Antibody Fv variants against a DUF739 family protein

The starting design is an antibody Fv modelled against a DUF739 family protein from Eubacteriales, where it sits across a helix and the loops beside it.

Target sequence: MSNEICFNYDKLKGKIKEKCDTHSNFAKQMGWSTTTMTAKINNSSDFSQSEIFKAVDILGLNTADISTYFFTPKV

Starting design: VH: QVQLVQSGAEVKKPGSSVKVSCKASGGTSNMFFLSWVRQAPGQGLEYLGEVFLEGGKANYNKKFKGRVTITADKSTSTAYMELSSLRSEDTAVYYCARMNYLTQEPGSSRDYWGQGTMVTVSS VL: DVVMTQSPLSLPVTLGQPASISCRSSQSLVLPSGINFLNWFQQRPGQSPRRLIYKGSDRSSGVPDRFSGSGSGTDFTLKISRVEAEDVGVYYCMQVLEEPPTFGQGTKLEIK

Predicted starting complex, target first:
């Protein structure tokens, strides 16, 4: 009963590397365990609305970029 | 242009369940969250949870986890909130809402709230 | 959960006079970017809530400029520079940084 849509997080991963160096550093700023981080990026768990806006702030994204980074469907 | 229209008022007995619907009309996409917020008579607002309408995945306030189930039907652009094991303190107006927490909705001029659904739990 | 505490809970105001509503959170709502994860809502009698302010200080579309939000971190203020009859209602702050989102108790604004 997982997410019916999977998202392409390649741009998000690139931004995480650019701003935080590692997924581990990004996860720490989000208040997440490594398990949670892996689940989010691998589409095993979805971002909540609060998590999206927190990530936007941490990564220095514009709110106009949300669709590109979080809601790009997997091909 | 976007409207959130909720199902009608309900009167329930303690221990039963209620399911409230929220239909989003007038939009072109299901790529948004619908949140559920309730308000007991004369009281403040309380968040129950949210669902991403296109994906159907819900997030819950842990206070209500186990009693609340939030679902979505993307084909009808409708979200549902079901509350089980009803008690008298669950008597409230239940609202659905669509809003971006840190900005106004892209391509839209405002947030959207349903009209509210009164649920009365009485013996 | 993040606790949001409003004061006063009841606010009688004379028409045309200013009003000020305080909201305090049990933990900081600002991240290093400087963005505050705080919204303000107005609920007129018999109506659904309406967002007035997001990011602690940004007015939503269609909200009169007599409404302003200020503050950062844990202490926030909503001000109405000149209260009008249509401003009667209950005002809520809401934090949106930590799950679950939480509201203050509400401040009932009345014309005295």
């Amino acid at each position: 009963m997982s997410n019916e849509i999977c998202f392409n997080y390649d741009k998000l991963k690139g931004k995480i590397k650019e701003k935080c160096d590692t997924h581990s550093n990004f996860a720490k700023q989000m208040g997440w365990s490594t398990t949670t981080m892996t689940a989010k990026i691998n589409n095993s768990s979805d971002f909540s609305q609060s998590e999206i806006f927190k990530a936007v702030d941490i990564l220095g994204l514009n709110t106009a970029d949300i669709s590109t980074y979080f809601f790009t469907p997997k091909v | 242009q976007v409207q959130l229209v909720q199902s009608g008022a309900e009167v329930k007995k303690p221990g039963s369940s209620v399911k409230v619907s929220c239909k989003a009309s007038g939009g072109t996409s299901n790529m948004f969250f619908l949140s559920w917020v309730r308000q007991a008579p004369g009281q403040g607002l309380e968040y129950l949870g949210e669902v991403f309408l296109e994906g159907g995945k819900a997030n819950y306030n842990k206070k209500f986890k186990g009693r609340v189930t939030i679902t979505a039907d993307k084909s009808t652009s409708t979200a549902y909130m079901e509350l089980s094991s009803l008690r008298s303190e669950d008597t409230a107006v239940y609202y659905c809402a669509r809003m971006n927490y840190l900005t106004q909705e892209p391509g839209s001029s405002r947030d959207y709230w349903g009209q509210g659904t009164m649920v009365t739990v009485s013996s | 959960d993040v606790v949001m505490t409003q004061s006063p809970l009841s606010l009688p105001v004379t028409l045309g006079q200013p009003a000020s509503i305080s909201c305090r959170s049990s933990q900081s709502l600002v991240l290093p970017s400087g963005i505050n994860f705080l919204n303000w809502f107005q609920q007129r009698p018999g109506q659904s809530p309406r967002r007035l302010i997001y990011k602690g200080s940004d007015r939503s579309s269609g909200v009169p400029d007599r409404f302003s939000g200020s503050g950062s971190g844990t202490d926030f203020t909503l001000k109405i520079s000149r209260v009008e009859a249509e401003d009667v209602g209950v005002y809520y702050c809401m934090q949106v940084l930590e799950e679950p989102p939480t509201f203050g108790q509400g401040t009932k604004l009345e014309i005295k």

Numbering is sequential along each chain and follows no antibody scheme. Every structure and outcome here comes from calculation, and none has been measured at the bench.

The heavy chain supplies most of the nonpolar packing. Its Phe33 lies against target Ser48, Gln49, Ile52 and Phe71, its Phe52 also meets Phe71, and its CDR-H3 gathers around target Phe53. The light chain makes more of the polar contacts: CDR-L1 covers target Asp57, while CDR-L3 hydrogen-bonds to target Ser48 and Ser50 and forms a salt bridge with Lys54. Each variant is built on and compared with the reference, the best design so far, which at first is the starting design.

1. Light-chain Ser33Asn, in CDR-L1, is predicted to bind more weakly. The serine hydrogen-bonds to target Asp57, and the variant has no reliable pose from which to read new contacts. Asparagine can also donate a hydrogen bond, so its longer side chain may place the donor poorly.

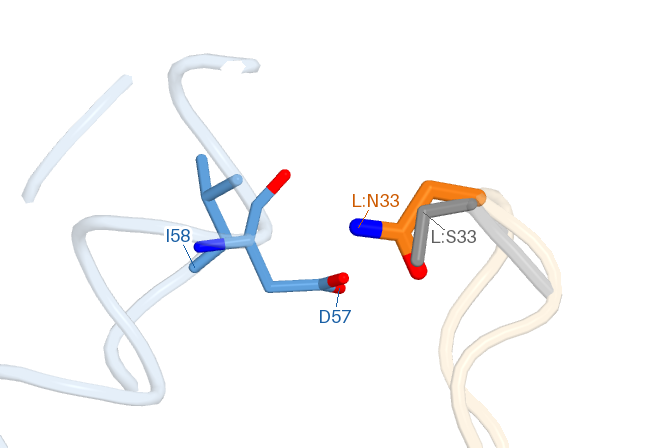
Light-chain Ser33Asn laid onto the reference pose near target Asp57 and Ile58, with the old side chain gray, the new one orange and target residues blue. In every panel, a dashed line is a polar contact in that particular model; only those that persist from model to model count as bonds in the text.

2. Heavy-chain Phe33Leu, in CDR-H1, gives a large predicted loss. The ring rests against target Ser48, Gln49, Ile52 and Phe71, spanning the start of the helix and a nearby loop. With leucine, the placement of the Fv becomes uncertain. Leucine is still hydrophobic, which suggests that the size and flat face of the ring matter here.

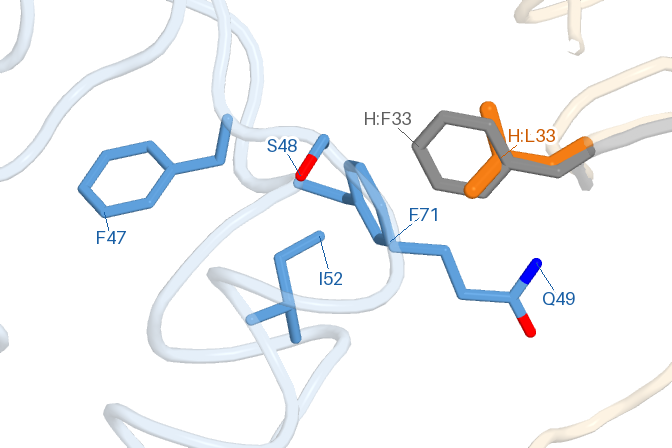
Heavy-chain Phe33Leu overlaid on the reference pose, with target Ser48, Gln49, Ile52 and Phe71.

3. Heavy-chain Tyr101Thr, in CDR-H3, is strongly disfavored by the calculation. The tyrosine lies along target Gln49, Ser50 and Phe53 on the helix, and no dependable complex emerges without it. A short, branched threonine keeps a hydroxyl but probably cannot cover the same surface.

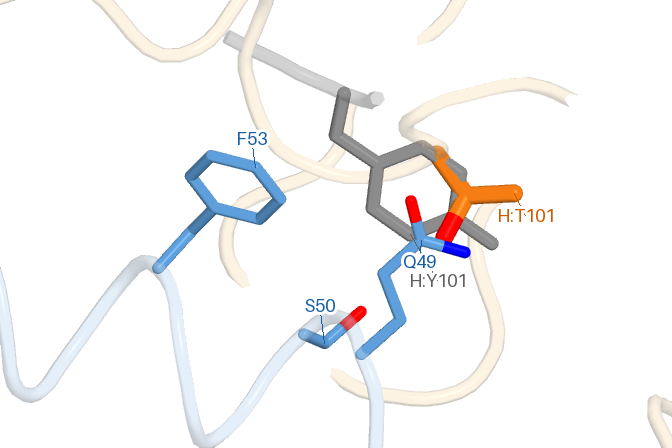
Heavy-chain Tyr101Thr placed on the reference pose beside target Gln49, Ser50 and Phe53.

4. With heavy-chain Asn100Arg, also in CDR-H3, predicted affinity decreases. The asparagine touches target Phe53, while the arginine's contacts cannot be assigned with confidence. A long, charged side chain may be hard to accommodate next to a ring already surrounded by binder residues.

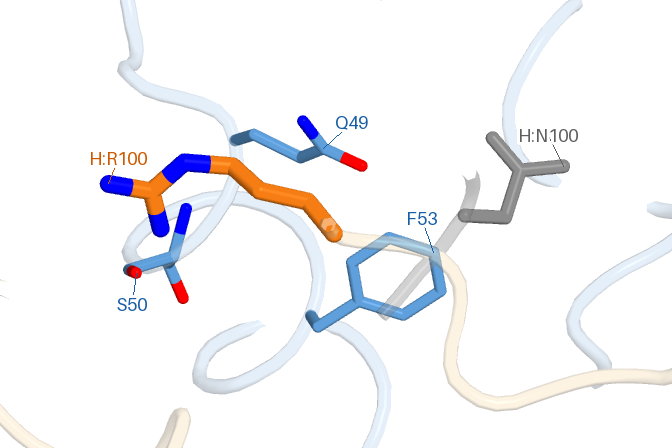
Heavy-chain Asn100Arg superimposed on the reference pose, with target Gln49, Ser50 and Phe53.

5. Heavy-chain Phe52Glu, in CDR-H2, underperforms in silico by a wide margin. The phenylalanine packs against target Phe71, and the variant finds no well-defined binding mode. The likely cost is the loss of a well-fitted nonpolar contact, compounded by a carboxylate that is expensive to remove from water.

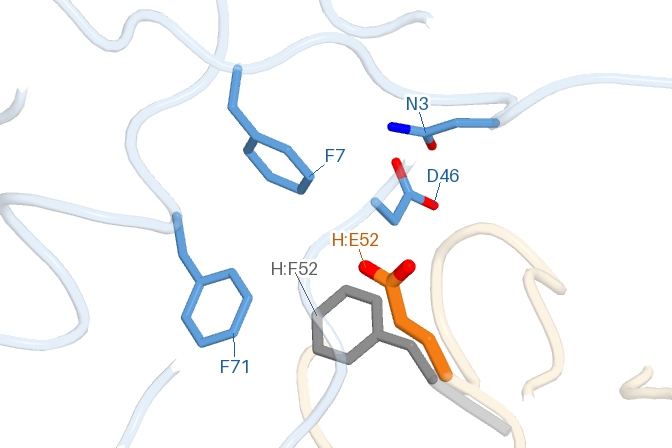
Heavy-chain Phe52Glu laid onto the reference pose among target Asn3, Phe7, Asp46 and Phe71.

6. Light-chain Glu99Asp, in CDR-L3, is predicted to bind more tightly. Glutamate hydrogen-bonds to target Ser48, whereas aspartate reaches both Ser48 and Ser50. Being one methylene shorter seems to position the carboxylate better between the hydroxyls at the start of the helix. It also lies near the like charge of target Glu51, apparently at an acceptable cost. This variant becomes the reference.

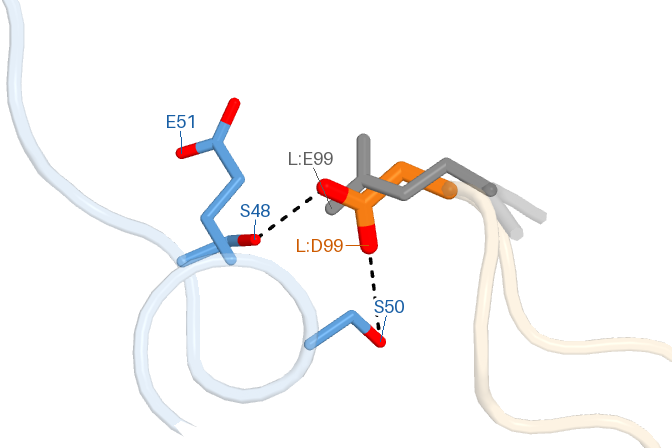
Light-chain Glu99Asp with target Ser48, Ser50 and Glu51.

7. Heavy-chain Glu50Gln, in CDR-H2, brings a predicted loss. The glutamate rests against target Gln49 and hydrogen-bonds to its backbone, but glutamine only grazes Ser48 and Gln49. A neutral amide is plausibly a poorer acceptor here than a carboxylate. A new hydrogen bond from the backbone of heavy-chain Met99 to target Gln49 does not make up the difference, and the glutamate stays.

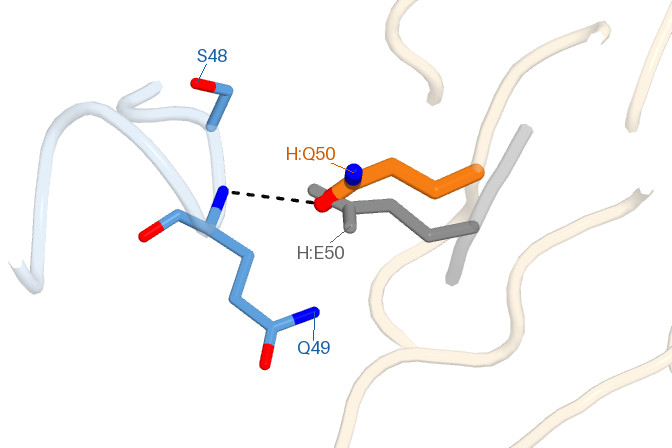
Heavy-chain Glu50Gln with target Ser48 and Gln49.

8. Light-chain Ile35Asn, in CDR-L1, is favored by the calculation. Isoleucine makes only glancing contact with target Asp57, while asparagine hydrogen-bonds to it. The gain probably comes from replacing a hydrocarbon beside a charged group with a donor, which joins light-chain Ser33 on the same aspartate. The mutation is carried forward alongside light-chain Glu99Asp.

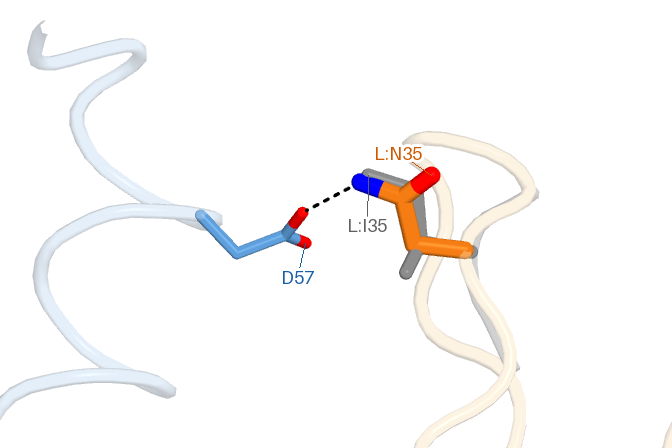
Light-chain Ile35Asn beside target Asp57.

9. With heavy-chain Met31Glu, in CDR-H1, predicted affinity decreases sharply. In the current reference the methionine leans on target Phe71, and the variant cannot be placed reliably. As with heavy-chain Phe52Glu, the result suggests that the surface around this ring is a poor home for a negative charge.

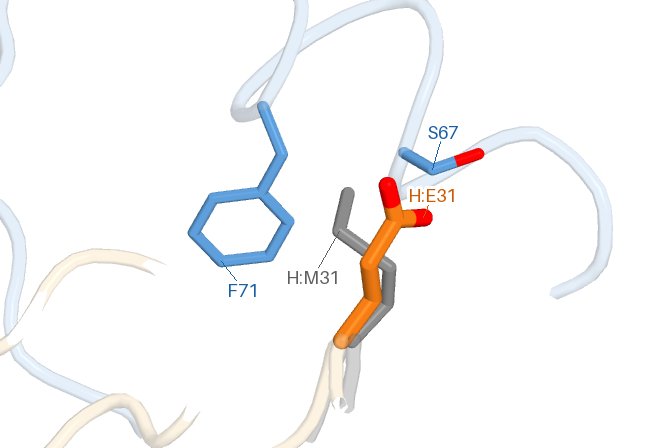
Heavy-chain Met31Glu overlaid on the reference pose near target Ser67 and Phe71.

10. Light-chain Ser33Gly is predicted to bind far more weakly. Glycine removes the hydroxyl available to bond with target Asp57, and the modelled complex becomes uncertain. It may also loosen CDR-L1. The nearby light-chain Asn35 does not appear to make the serine dispensable.

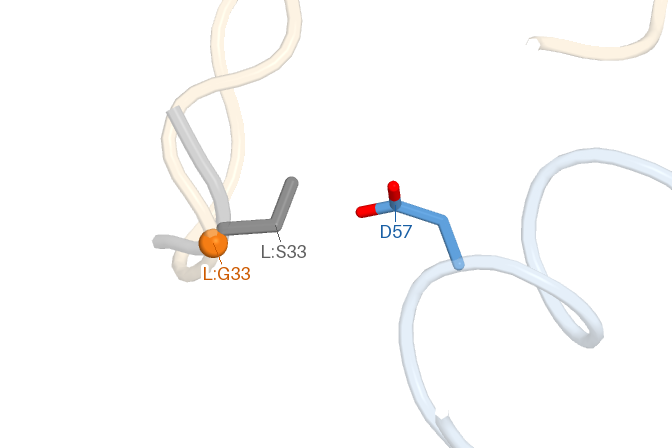
Light-chain Ser33Gly placed on the reference pose beside target Asp57.

11. Light-chain Phe37Leu, in CDR-L1, underperforms the reference in silico. The phenylalanine spans target Phe53, Lys54 and Asp57 along the helix, whereas leucine keeps no consistent contact with the target. The smaller side chain seems unable to reach across the gap, so the ring is retained.

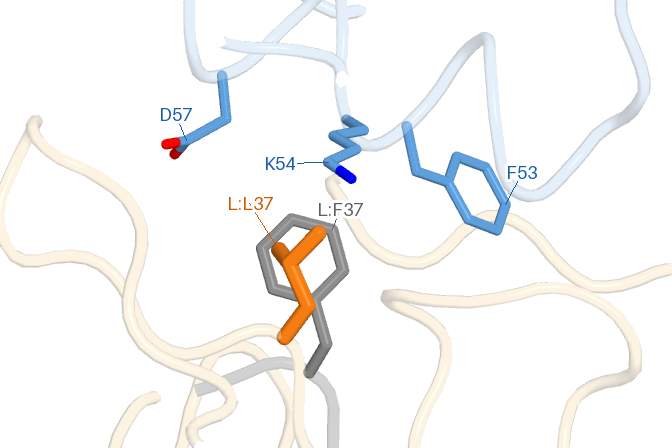
Light-chain Phe37Leu with target Phe53, Lys54 and Asp57.

12. Light-chain Asp99Gly produces a large predicted loss. The carboxylate that bonds to target Ser48 and Ser50 is gone, and no trustworthy pose remains. Any relief from repulsion by target Glu51 seems small beside the lost bonds and perhaps a more flexible loop. The order at this position, aspartate above glutamate and far above glycine, fits a need for a well-placed acceptor.

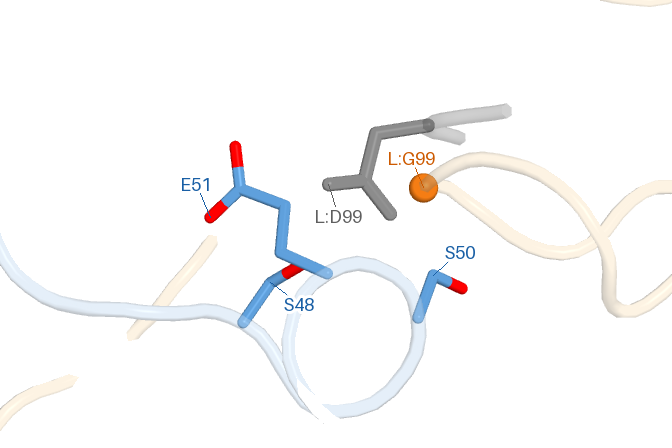
Light-chain Asp99Gly superimposed on the reference pose, with target Ser48, Ser50 and Glu51.

13. Heavy-chain Phe52Tyr is heavily disfavored by the calculation. In this reference the phenylalanine sits against target Phe7 and Phe71. The variant's pose is unresolved, so contacts do not explain why a single hydroxyl costs so much. Together with the glutamate result, it suggests a snug, nonpolar site with little tolerance for polar groups.

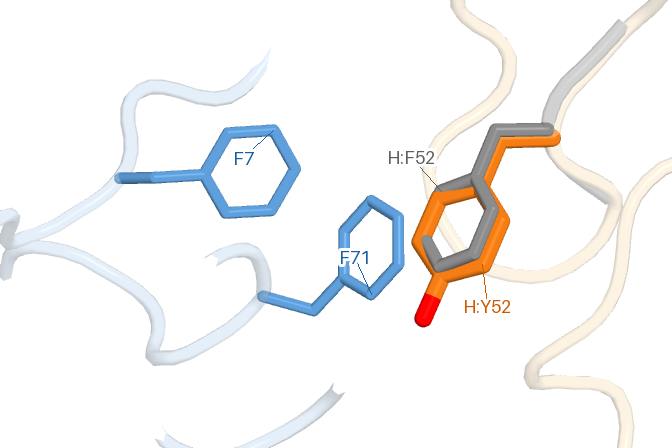
Heavy-chain Phe52Tyr laid onto the reference pose near target Phe7 and Phe71.

14. For light-chain Ser33Arg, the predicted loss is large. The serine's hydrogen bond to target Asp57 is given up, and although arginine could in principle form a salt bridge there, no convincing complex is obtained. Since asparagine, glycine and arginine all fall short, the position seems to need a small donor at just the right distance.

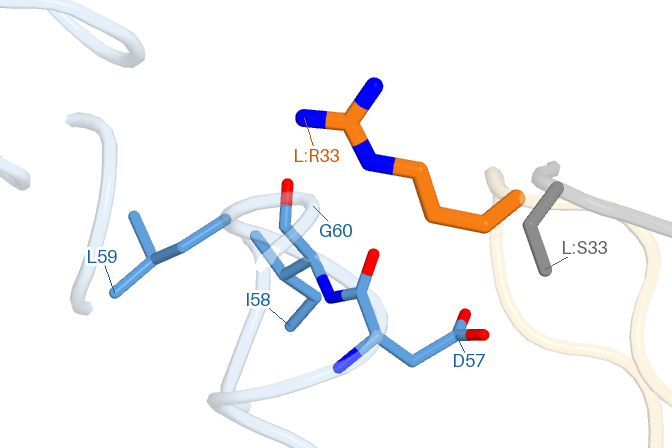
Light-chain Ser33Arg overlaid on the reference pose, with target Asp57, Ile58, Leu59 and Gly60.

15. With heavy-chain Gly55Phe, in CDR-H2, predicted affinity increases greatly. Glycine only brushes target Ile5, while phenylalanine packs against Ile5, Phe7, Phe71 and Pro73. These loop residues, from both ends of the target sequence, form a hydrophobic patch. The ring probably buries surface that glycine leaves uncovered, extending the contact made by heavy-chain Phe52. This variant becomes the reference.

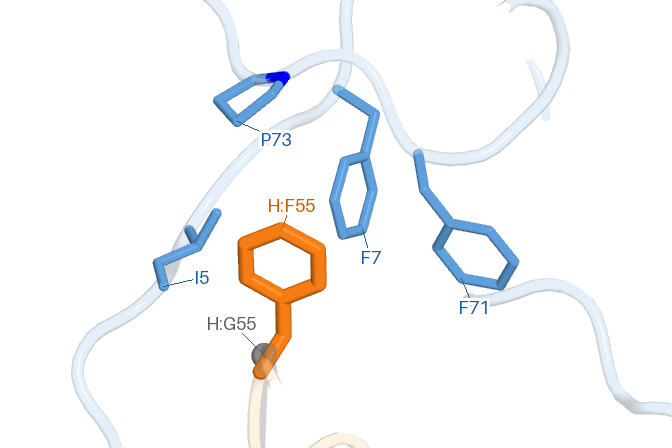
Heavy-chain Gly55Phe with target Ile5, Phe7, Phe71 and Pro73.

The best design of the series carries heavy-chain Gly55Phe + light-chain Ile35Asn + light-chain Glu99Asp, and is predicted to bind far more tightly than the starting design, with a confidently modelled interface.

Final design: VH: QVQLVQSGAEVKKPGSSVKVSCKASGGTSNMFFLSWVRQAPGQGLEYLGEVFLEFGKANYNKKFKGRVTITADKSTSTAYMELSSLRSEDTAVYYCARMNYLTQEPGSSRDYWGQGTMVTVSS VL: DVVMTQSPLSLPVTLGQPASISCRSSQSLVLPSGNNFLNWFQQRPGQSPRRLIYKGSDRSSGVPDRFSGSGSGTDFTLKISRVEAEDVGVYYCMQVLEDPPTFGQGTKLEIK

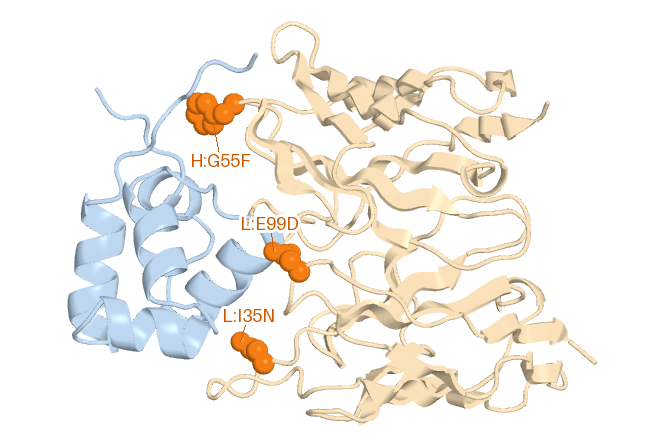
The whole final complex, with the target pale blue, the binder pale orange and the side chains that differ from the start as orange spheres.

Against this target, the predictions favor aromatic rings on the nonpolar surfaces. Phenylalanines at heavy-chain positions 52 and 55 suit the patch formed by target Ile5, Phe7, Phe71 and Pro73, with methionine preferred over glutamate at heavy-chain position 31. Along the helix, heavy-chain Phe33 and Tyr101 and light-chain Phe37 each rank above the smaller replacement tried.

At the polar sites, the predictions favor hydrogen-bonding side chains of matching reach: light-chain Ser33 and Asn35 for target Asp57, light-chain Asp99 for target Ser48 and Ser50, and heavy-chain Glu50 for the backbone of target Gln49. Light-chain Glu98 keeps its salt bridge to target Lys54, though no variant tests its worth. The calculations argue against shrinking the interface rings, putting acids at heavy-chain positions 31 or 52, adding a hydroxyl to heavy-chain Phe52, neutralizing heavy-chain Glu50, trading hydrogen-bonding side chains for glycine, and placing arginine at light-chain position 33 or heavy-chain position 100.